Designing a minibinder against a fungal chitin-binding type-4 domain-containing protein

This site asks a binder to cover aromatic and aliphatic side chains that lie among acids, lysines and exposed backbone. Covering the nonpolar surface can be rewarding, but polar groups that lose their water need new partners. The target is a chitin-binding type-4 domain-containing protein from Sordariomycetes, possibly just one domain of it. All structures here are models, and all effects on binding are computed estimates that no experiment has tested.

Target sequence: MQSGVKQQELCGAAVTDQLESDTAGPIENAIKVADANYKCNLFLCRGYQFEDNQDNVRAVTAGEVIPFHIDLIAGHRPGHANVSVIDLASNEVIGEPLVTWDDWPTTNPDPLADTDFNVTIPDTLASLCDIGGKCAIQWFWYAETNKQTYESCIDFYIDA

Starting binder, 63 residues: MRLVLNGMIDDDERRRDRYVLIFYDEDRGKYVVAIHTIRRGPPSTSEERYEVDTLEEALELLR

Predicted starting complex, target first:
Amino acid sequence: MQSGVKQQELCGAAVTDQLESDTAGPIENAIKVADANYKCNLFLCRGYQFEDNQDNVRAVTAGEVIPFHIDLIAGHRPGHANVSVIDLASNEVIGEPLVTWDDWPTTNPDPLADTDFNVTIPDTLASLCDIGGKCAIQWFWYAETNKQTYESCIDFYIDA
Amino acid sequence: MRLVLNGMIDDDERRRDRYVLIFYDEDRGKYVVAIHTIRRGPPSTSEERYEVDTLEEALELLR
């Protein structure tokens, strides 16, 4: 997902400019520059909006196994992470996370142990997530000591 | 409206951290408060927004 005109309208120009200048950075860098135009939720998909991302929707099938790769540049410990499905109308997580780590990244010396994993698309969401604009998949990581939130989202729909 | 407060509250006892913004709306004479909470359990994040008449009332929301 990426920034656009709708995000600038809801989050304000200062926040949007910061997010565009550092597309992989923690949310805290953006919230620090929030001004009175800030009316969005940065702690959900970096405040990106579906209206700005309509051409970037992934079609998936129920039960599909999706390989995820996380580009971990600096592993701040301790932290926790999850992969969740977001209801874009309510701005809430749907049900339980698809994957949860109480400790991420781990101390495992194999770098792929944490960054490469599979996520299965649940069939229980097929009717709810049936067209682009209803659902997103969110990678969420909070580096607890550093107080840094990292988020990445993918717009998707479940093709019947 | 104008920014009054932009801060973070570390609440280890409740196993949550909060990011807080307070704005003052001069046209309506109201303080607008946005609170983002990060937790270890579900929901991992949540948002609350409030409008109150005084700064003291806004600060009470942070307790």

The binder meets the target with four strands. Each candidate is compared with the parent, the best design up to that point. Mutations always refer to the binder.

The first candidate, D17L with R40D and E47W, is predicted to bind worse than the parent. On strand 2, leucine still touches target Y142 and K147 but cannot keep aspartate's hydrogen bond and salt bridge to them. On strand 3, R40D turns a salt bridge with target E144 into a meeting of like charges. W47, on strand 4, spreads from target N41 onto K39 and C40, apparently without making up the loss.

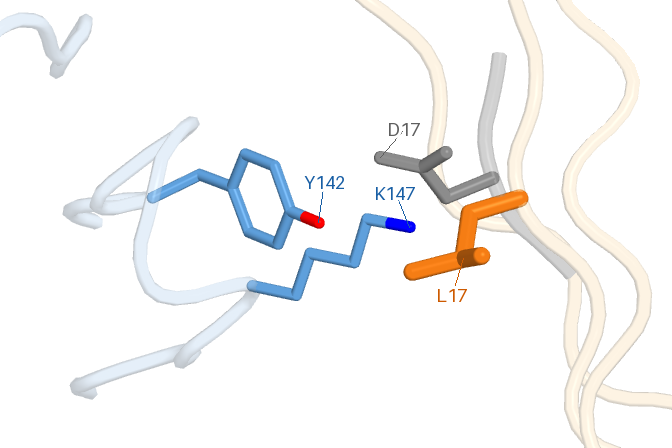
D17L beside target Y142 and K147, with the old side chain gray, the new one orange and target residues blue. Each close-up shows one of several predicted models, with close polar atoms joined by dashes; the discussion ignores those that don't recur across predictions.

For I38T, R40I and R49A together, the predicted outlook is strongly negative. The model finds no dependable placement, so the new contacts are unknown. In the parent, binder I38 rests on target F43 and Y142, while the arginines bond to target E144 and the backbone. A smaller, more polar threonine may suit that aromatic surface poorly.

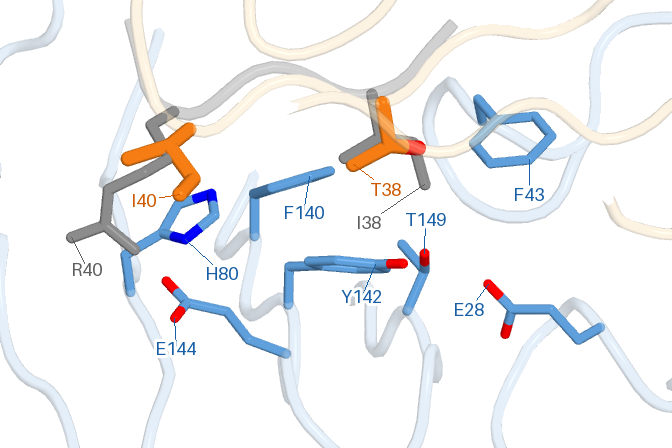
I38T and R40I, with target F43, H80, Y142 and E144.

When D10S, F23S and A34H are introduced, the modeled complex is tighter. S10, on strand 1, trades a salt bridge with target K147 for a hydrogen bond. S23, on strand 2, keeps contact with target A36 but leaves D35. On strand 3, histidine reaches target Y38, where alanine made no lasting contact. That added surface could explain the gain, though no mutation is tested alone. All three carry forward.

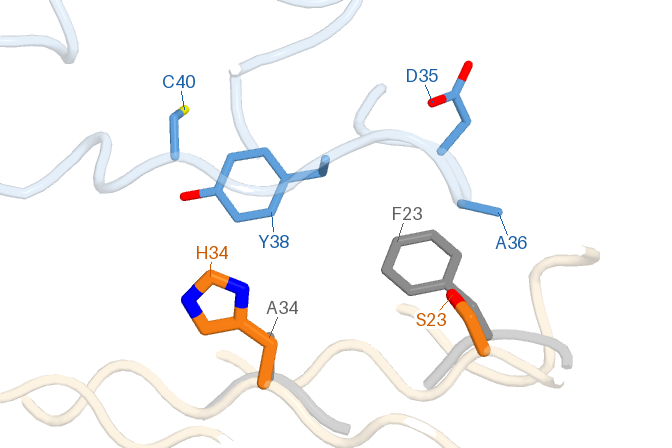
F23S and A34H, with target D35, A36 and Y38.

The binder bearing L21F, H34V and the loop mutation P42Y is expected to engage the target much less tightly than the parent. Phenylalanine gives up leucine's contact with target I31 and extends toward D35 and A36. V34 loses target Y38, as does binder H36, and Y42 finds no steady partner. Poorer coverage of target I31 and Y38 is a plausible cause.

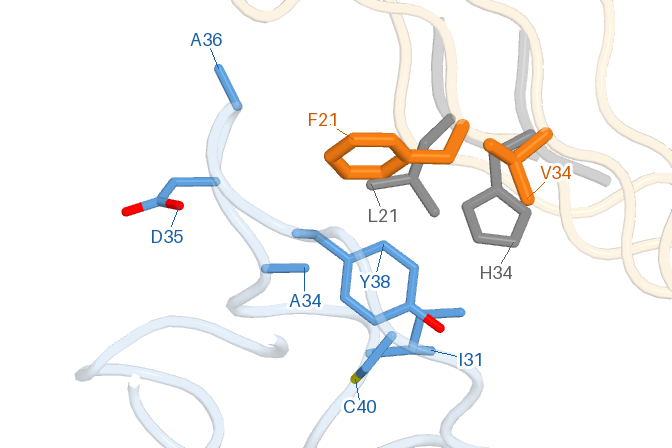
L21F and H34V, with target I31, A34, D35, A36 and Y38.

With D17I, H36W and R40N, predicted affinity falls sharply. Isoleucine keeps only nonpolar contact with target Y142 and K147. On strand 3, tryptophan covers the same residues as histidine but exchanges hydrogen bonds to target Y38 and N41 for one to the C40 backbone. N40 retains target H80 while losing D102 and E144. The missing polar partners probably matter more than the added bulk helps.

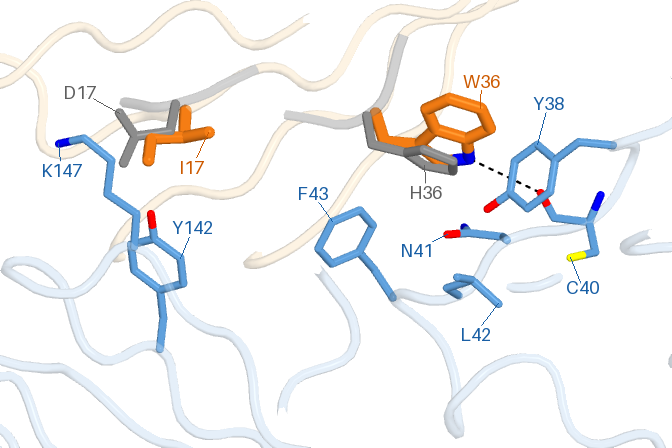
H36W and D17I, with target Y38, N41, F43, Y142 and K147.

L5Y with P43V is likely a wash for binding. Position 5, on strand 1, makes no steady contact as either residue. In the loop, valine newly settles against target H80, A81 and F140 and forms a backbone hydrogen bond to N82. Salt bridges from binder D12 and R15 disappear, perhaps offsetting this, and the parent stays.

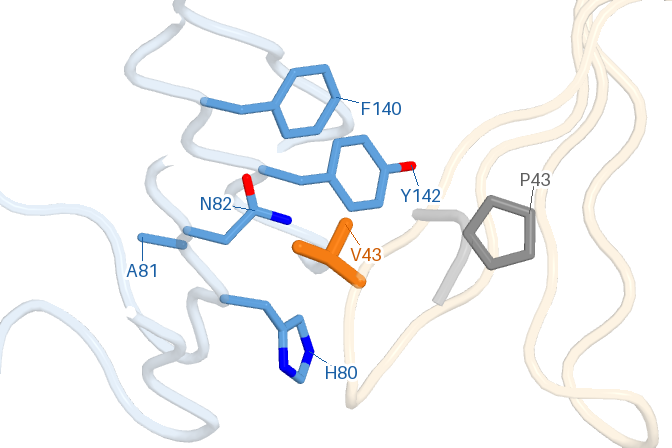
P43V with target H80, A81, N82 and F140, the old binder laid onto the new pose.

The Y19M, L21D candidate is judged far worse than the parent in predicted binding. No reliable complex emerges. In the parent, these strand 2 residues cover target I31, A34, Y38 and F43, and the tyrosine hydrogen-bonds to target E28. Methionine lacks that hydroxyl, and aspartate would bring a charge to largely nonpolar surface.

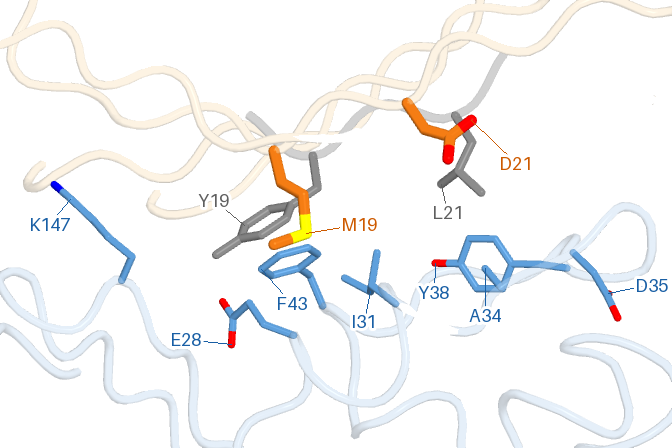
Y19M and L21D, with target E28, I31, A34, Y38 and F43.

The computed outlook for R39L with S44D is negative. Position 39, on strand 3, only grazes target H80 either way, and D44, on strand 4, keeps serine's contacts with target N82 and F140. The local contacts do not explain the result, although binder M8, R15 and D17 each lose an interaction elsewhere.

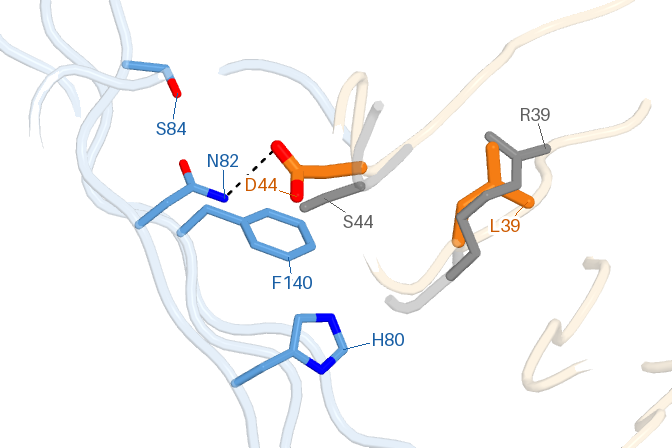
S44D and R39L, with target H80, N82 and F140.

Introducing S10R and E47I makes the modeled complex much weaker. Arginine replaces a hydrogen bond to target K147 with a nearby positive charge, a likely source of repulsion. Isoleucine touches target N41 as glutamate did, but its side chain cannot hydrogen-bond to the amide. Binder H34 also loses target Y38.

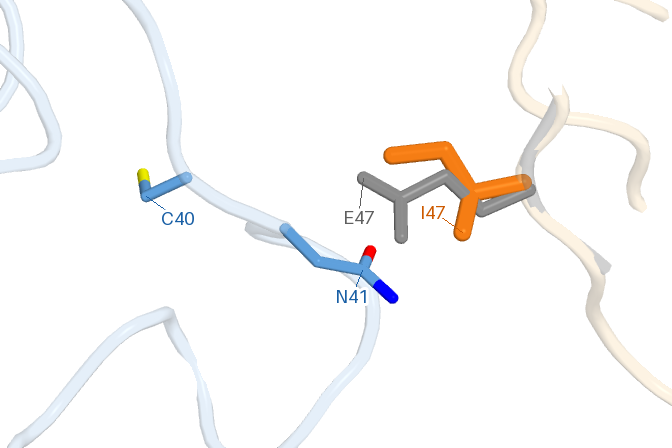
E47I, with target C40 and N41.

A binder carrying N6V, S23F and R40E is predicted to hold the target far less tightly. On strand 1, valine forfeits asparagine's hydrogen bonds to the backbone of target I31 and A34. E40 places an acid near target D102 and E144, both former partners of the arginine. Either change could be costly, and F23 regaining target D35 does not rescue the candidate.

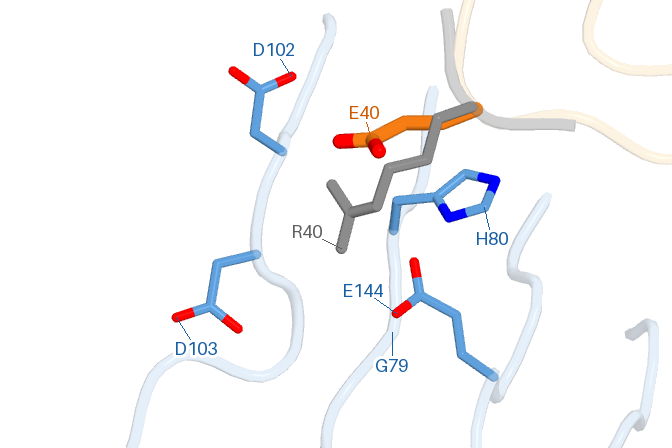
R40E, with target H80, D102 and E144.

The predicted affinity of the Y19K, R49E candidate drops steeply. The model cannot place it with confidence. Binder R49 only brushes the target in this parent, so suspicion falls on position 19. Lysine might pair with target E28, but it offers no ring to lay against I31 and F43.

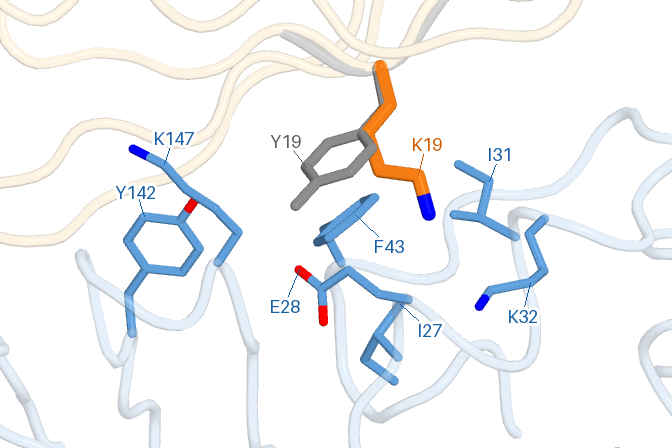
Y19K with target E28, I31 and F43, the variant laid onto the earlier design's pose.

R2M with D17K and H36S is likely a major setback for binding. Position 2, on strand 1, has little contact to lose. K17 finds a salt bridge with target E28 but gives up the one with K147 and the hydrogen bond to Y142. S36 retains only target F43, apparently too short to bridge Y38 and N41 as histidine does.

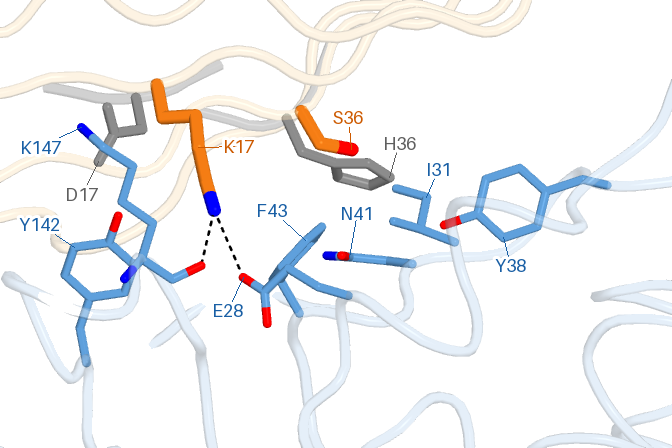
H36S and D17K, with target E28, Y38, N41, F43, Y142 and K147.

Set against the parent, H34L with S44Y and R49Y is predicted to bind worse. Leucine preserves contact with target Y38, and Y49 makes no lasting contact. Y44 lies on target H80 and N82, giving up serine's hydrogen bond to N82 and its contact with F140. Those losses may contribute, along with vanished salt bridges from binder D12 and R15.

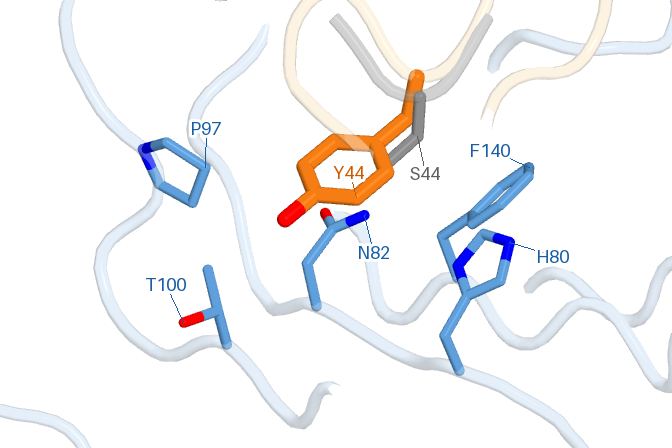
S44Y, with target H80, N82 and F140.

For R40W with P43V, the predicted outlook is positive. Tryptophan gives up arginine's bonds to target D102 and E144 and lays its broad ring against H80, Y142 and E144. V43 covers target H80, A81, N82 and F140, while binder S44 withdraws from the last two. Unlike proline, valine has a backbone NH, which may enable its hydrogen bond to target N82. Since P43V brought no net gain alongside L5Y, the tryptophan or the pairing probably matters. Both mutations join the parent.

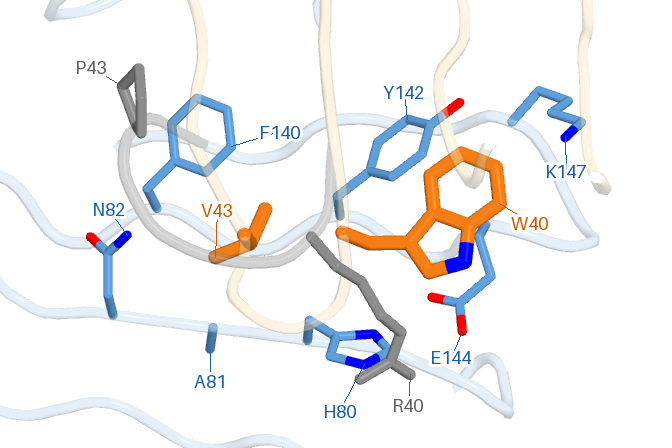
R40W and P43V, with target H80, A81, N82, F140, Y142 and E144.

When M8L and G41P are introduced, the modeled complex is about as tight as before. On strand 1, leucine leans on target K147 just as methionine does. The loop proline makes fuller contact with target D102 than glycine, and binder W40 gains a hydrogen bond to target E144. These additions bring no evident net benefit, and neither mutation is kept here.

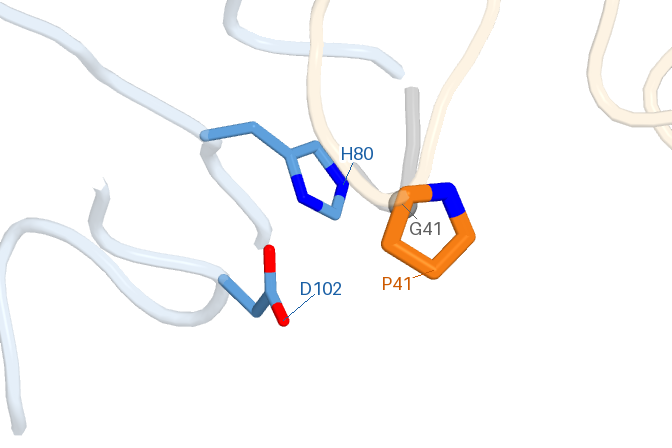
G41P, with target H80 and D102.

The binder bearing M1G, L5Y and M8L is expected to engage the target more tightly than the parent. The contacts do not show why: the N-terminal glycine nearly loses methionine's contact with target A36, Y5 has no steady partner, and L8 stays on target K147. L5Y and M8L each appeared in a neutral candidate, but that does not establish M1G as the cause. All three carry forward.

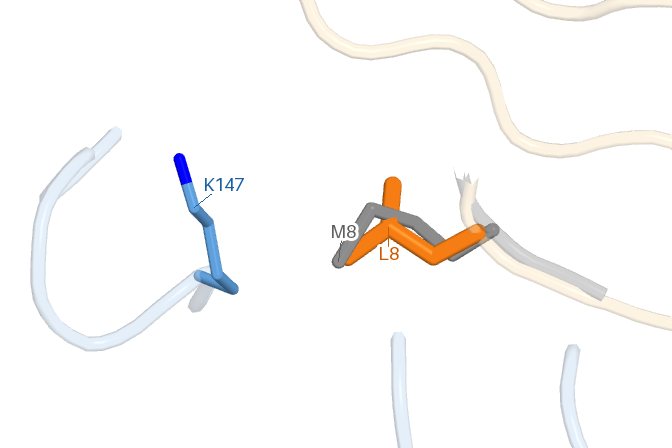
M8L, with target K147.

With D17L, W40D and T45W, computed affinity decreases greatly. L17 keeps only nonpolar contact with target K147, and D40 abandons the surface that tryptophan covered on target H80, Y142 and E144. On strand 4, W45 adds target F43 to threonine's contact with F140, which seems too little compensation.

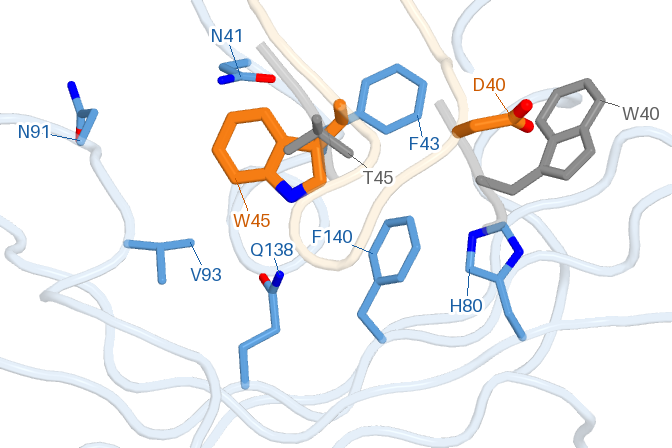
T45W and W40D, with target F43, H80 and F140.

Y19F with H36D is likely a large setback for binding. Phenylalanine keeps target I31 and F43 but lacks the hydroxyl that bonds to E28. D36 preserves the hydrogen bond to target Y38 and loses the one to N41. The binder also shifts, and its L8 and S10 lose their original interactions with target K147. The lost hydrogen bonds may help hold the sheet in position.

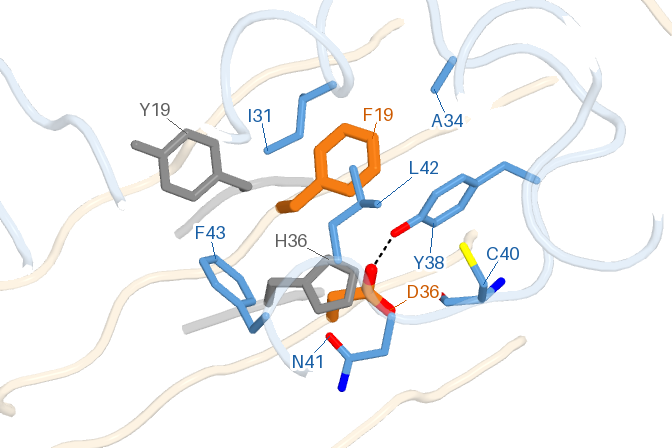
H36D and Y19F, with target I31, Y38, N41 and F43.

The I38F, P42L candidate is judged far worse in predicted binding. It yields no trustworthy pose. Binder P42 only skims target T100 and D102 in the parent, whereas I38 sits against target F43 and Y142. Phenylalanine may be too large there, or losing proline may unsettle the loop.

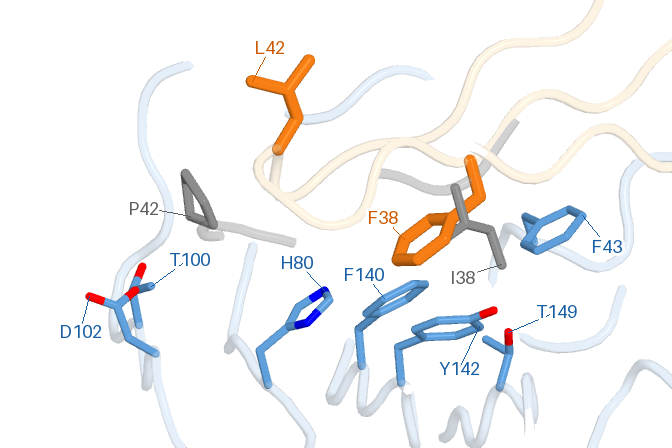
I38F and P42L, with target F43, T100, D102 and Y142.

The best design overall carries M1G, L5Y, M8L, D10S, F23S, A34H, R40W and P43V. Its predicted binding is far better than that of the starting binder, and its interface is modeled with confidence.

Final binder: GRLVYNGLISDDERRRDRYVLISYDEDRGKYVVHIHTIRWGPVSTSEERYEVDTLEEALELLR

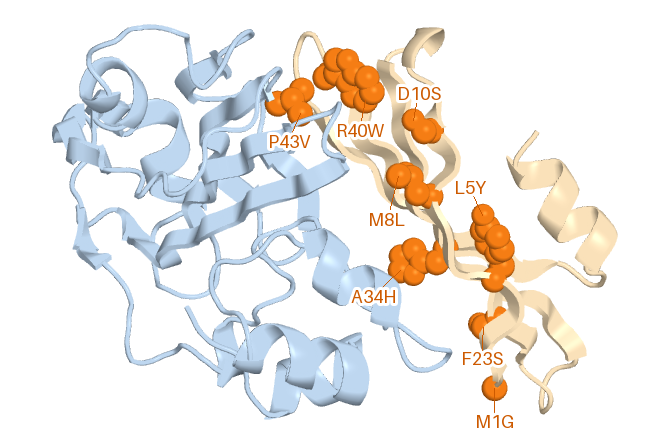
The whole final complex, with the target pale blue, the binder pale orange and side chains that differ from the start shown as orange spheres.

The predictions favor a closely fitted nonpolar center with specific polar partners around it, although every preference is inferred from mutations made in combination. Binder Y19, L21 and I38 cover target I31, Y38, F43 and Y142. Position 19 appears to need both a ring and a hydroxyl for target E28, while 21 and 38 suit medium aliphatic side chains. Binder D17 supplies an acid for target K147 and a hydrogen bond to Y142, H36 bridges target Y38 and N41, and N6 bonds to the target backbone. Every candidate that replaces one of these residues is predicted to bind worse.

Around that center, the models favor tryptophan at binder position 40 against target H80, Y142 and E144, paired with valine at 43 near target N82 and F140. Histidine at 34 adds coverage of target Y38, and serine is accommodated at 10 and 23. The predictions argue against an acid at 40, a positive charge at 10 or 17, a charge at 19 or 21, and trading the polar bonds of 17 or 36 for nonpolar bulk.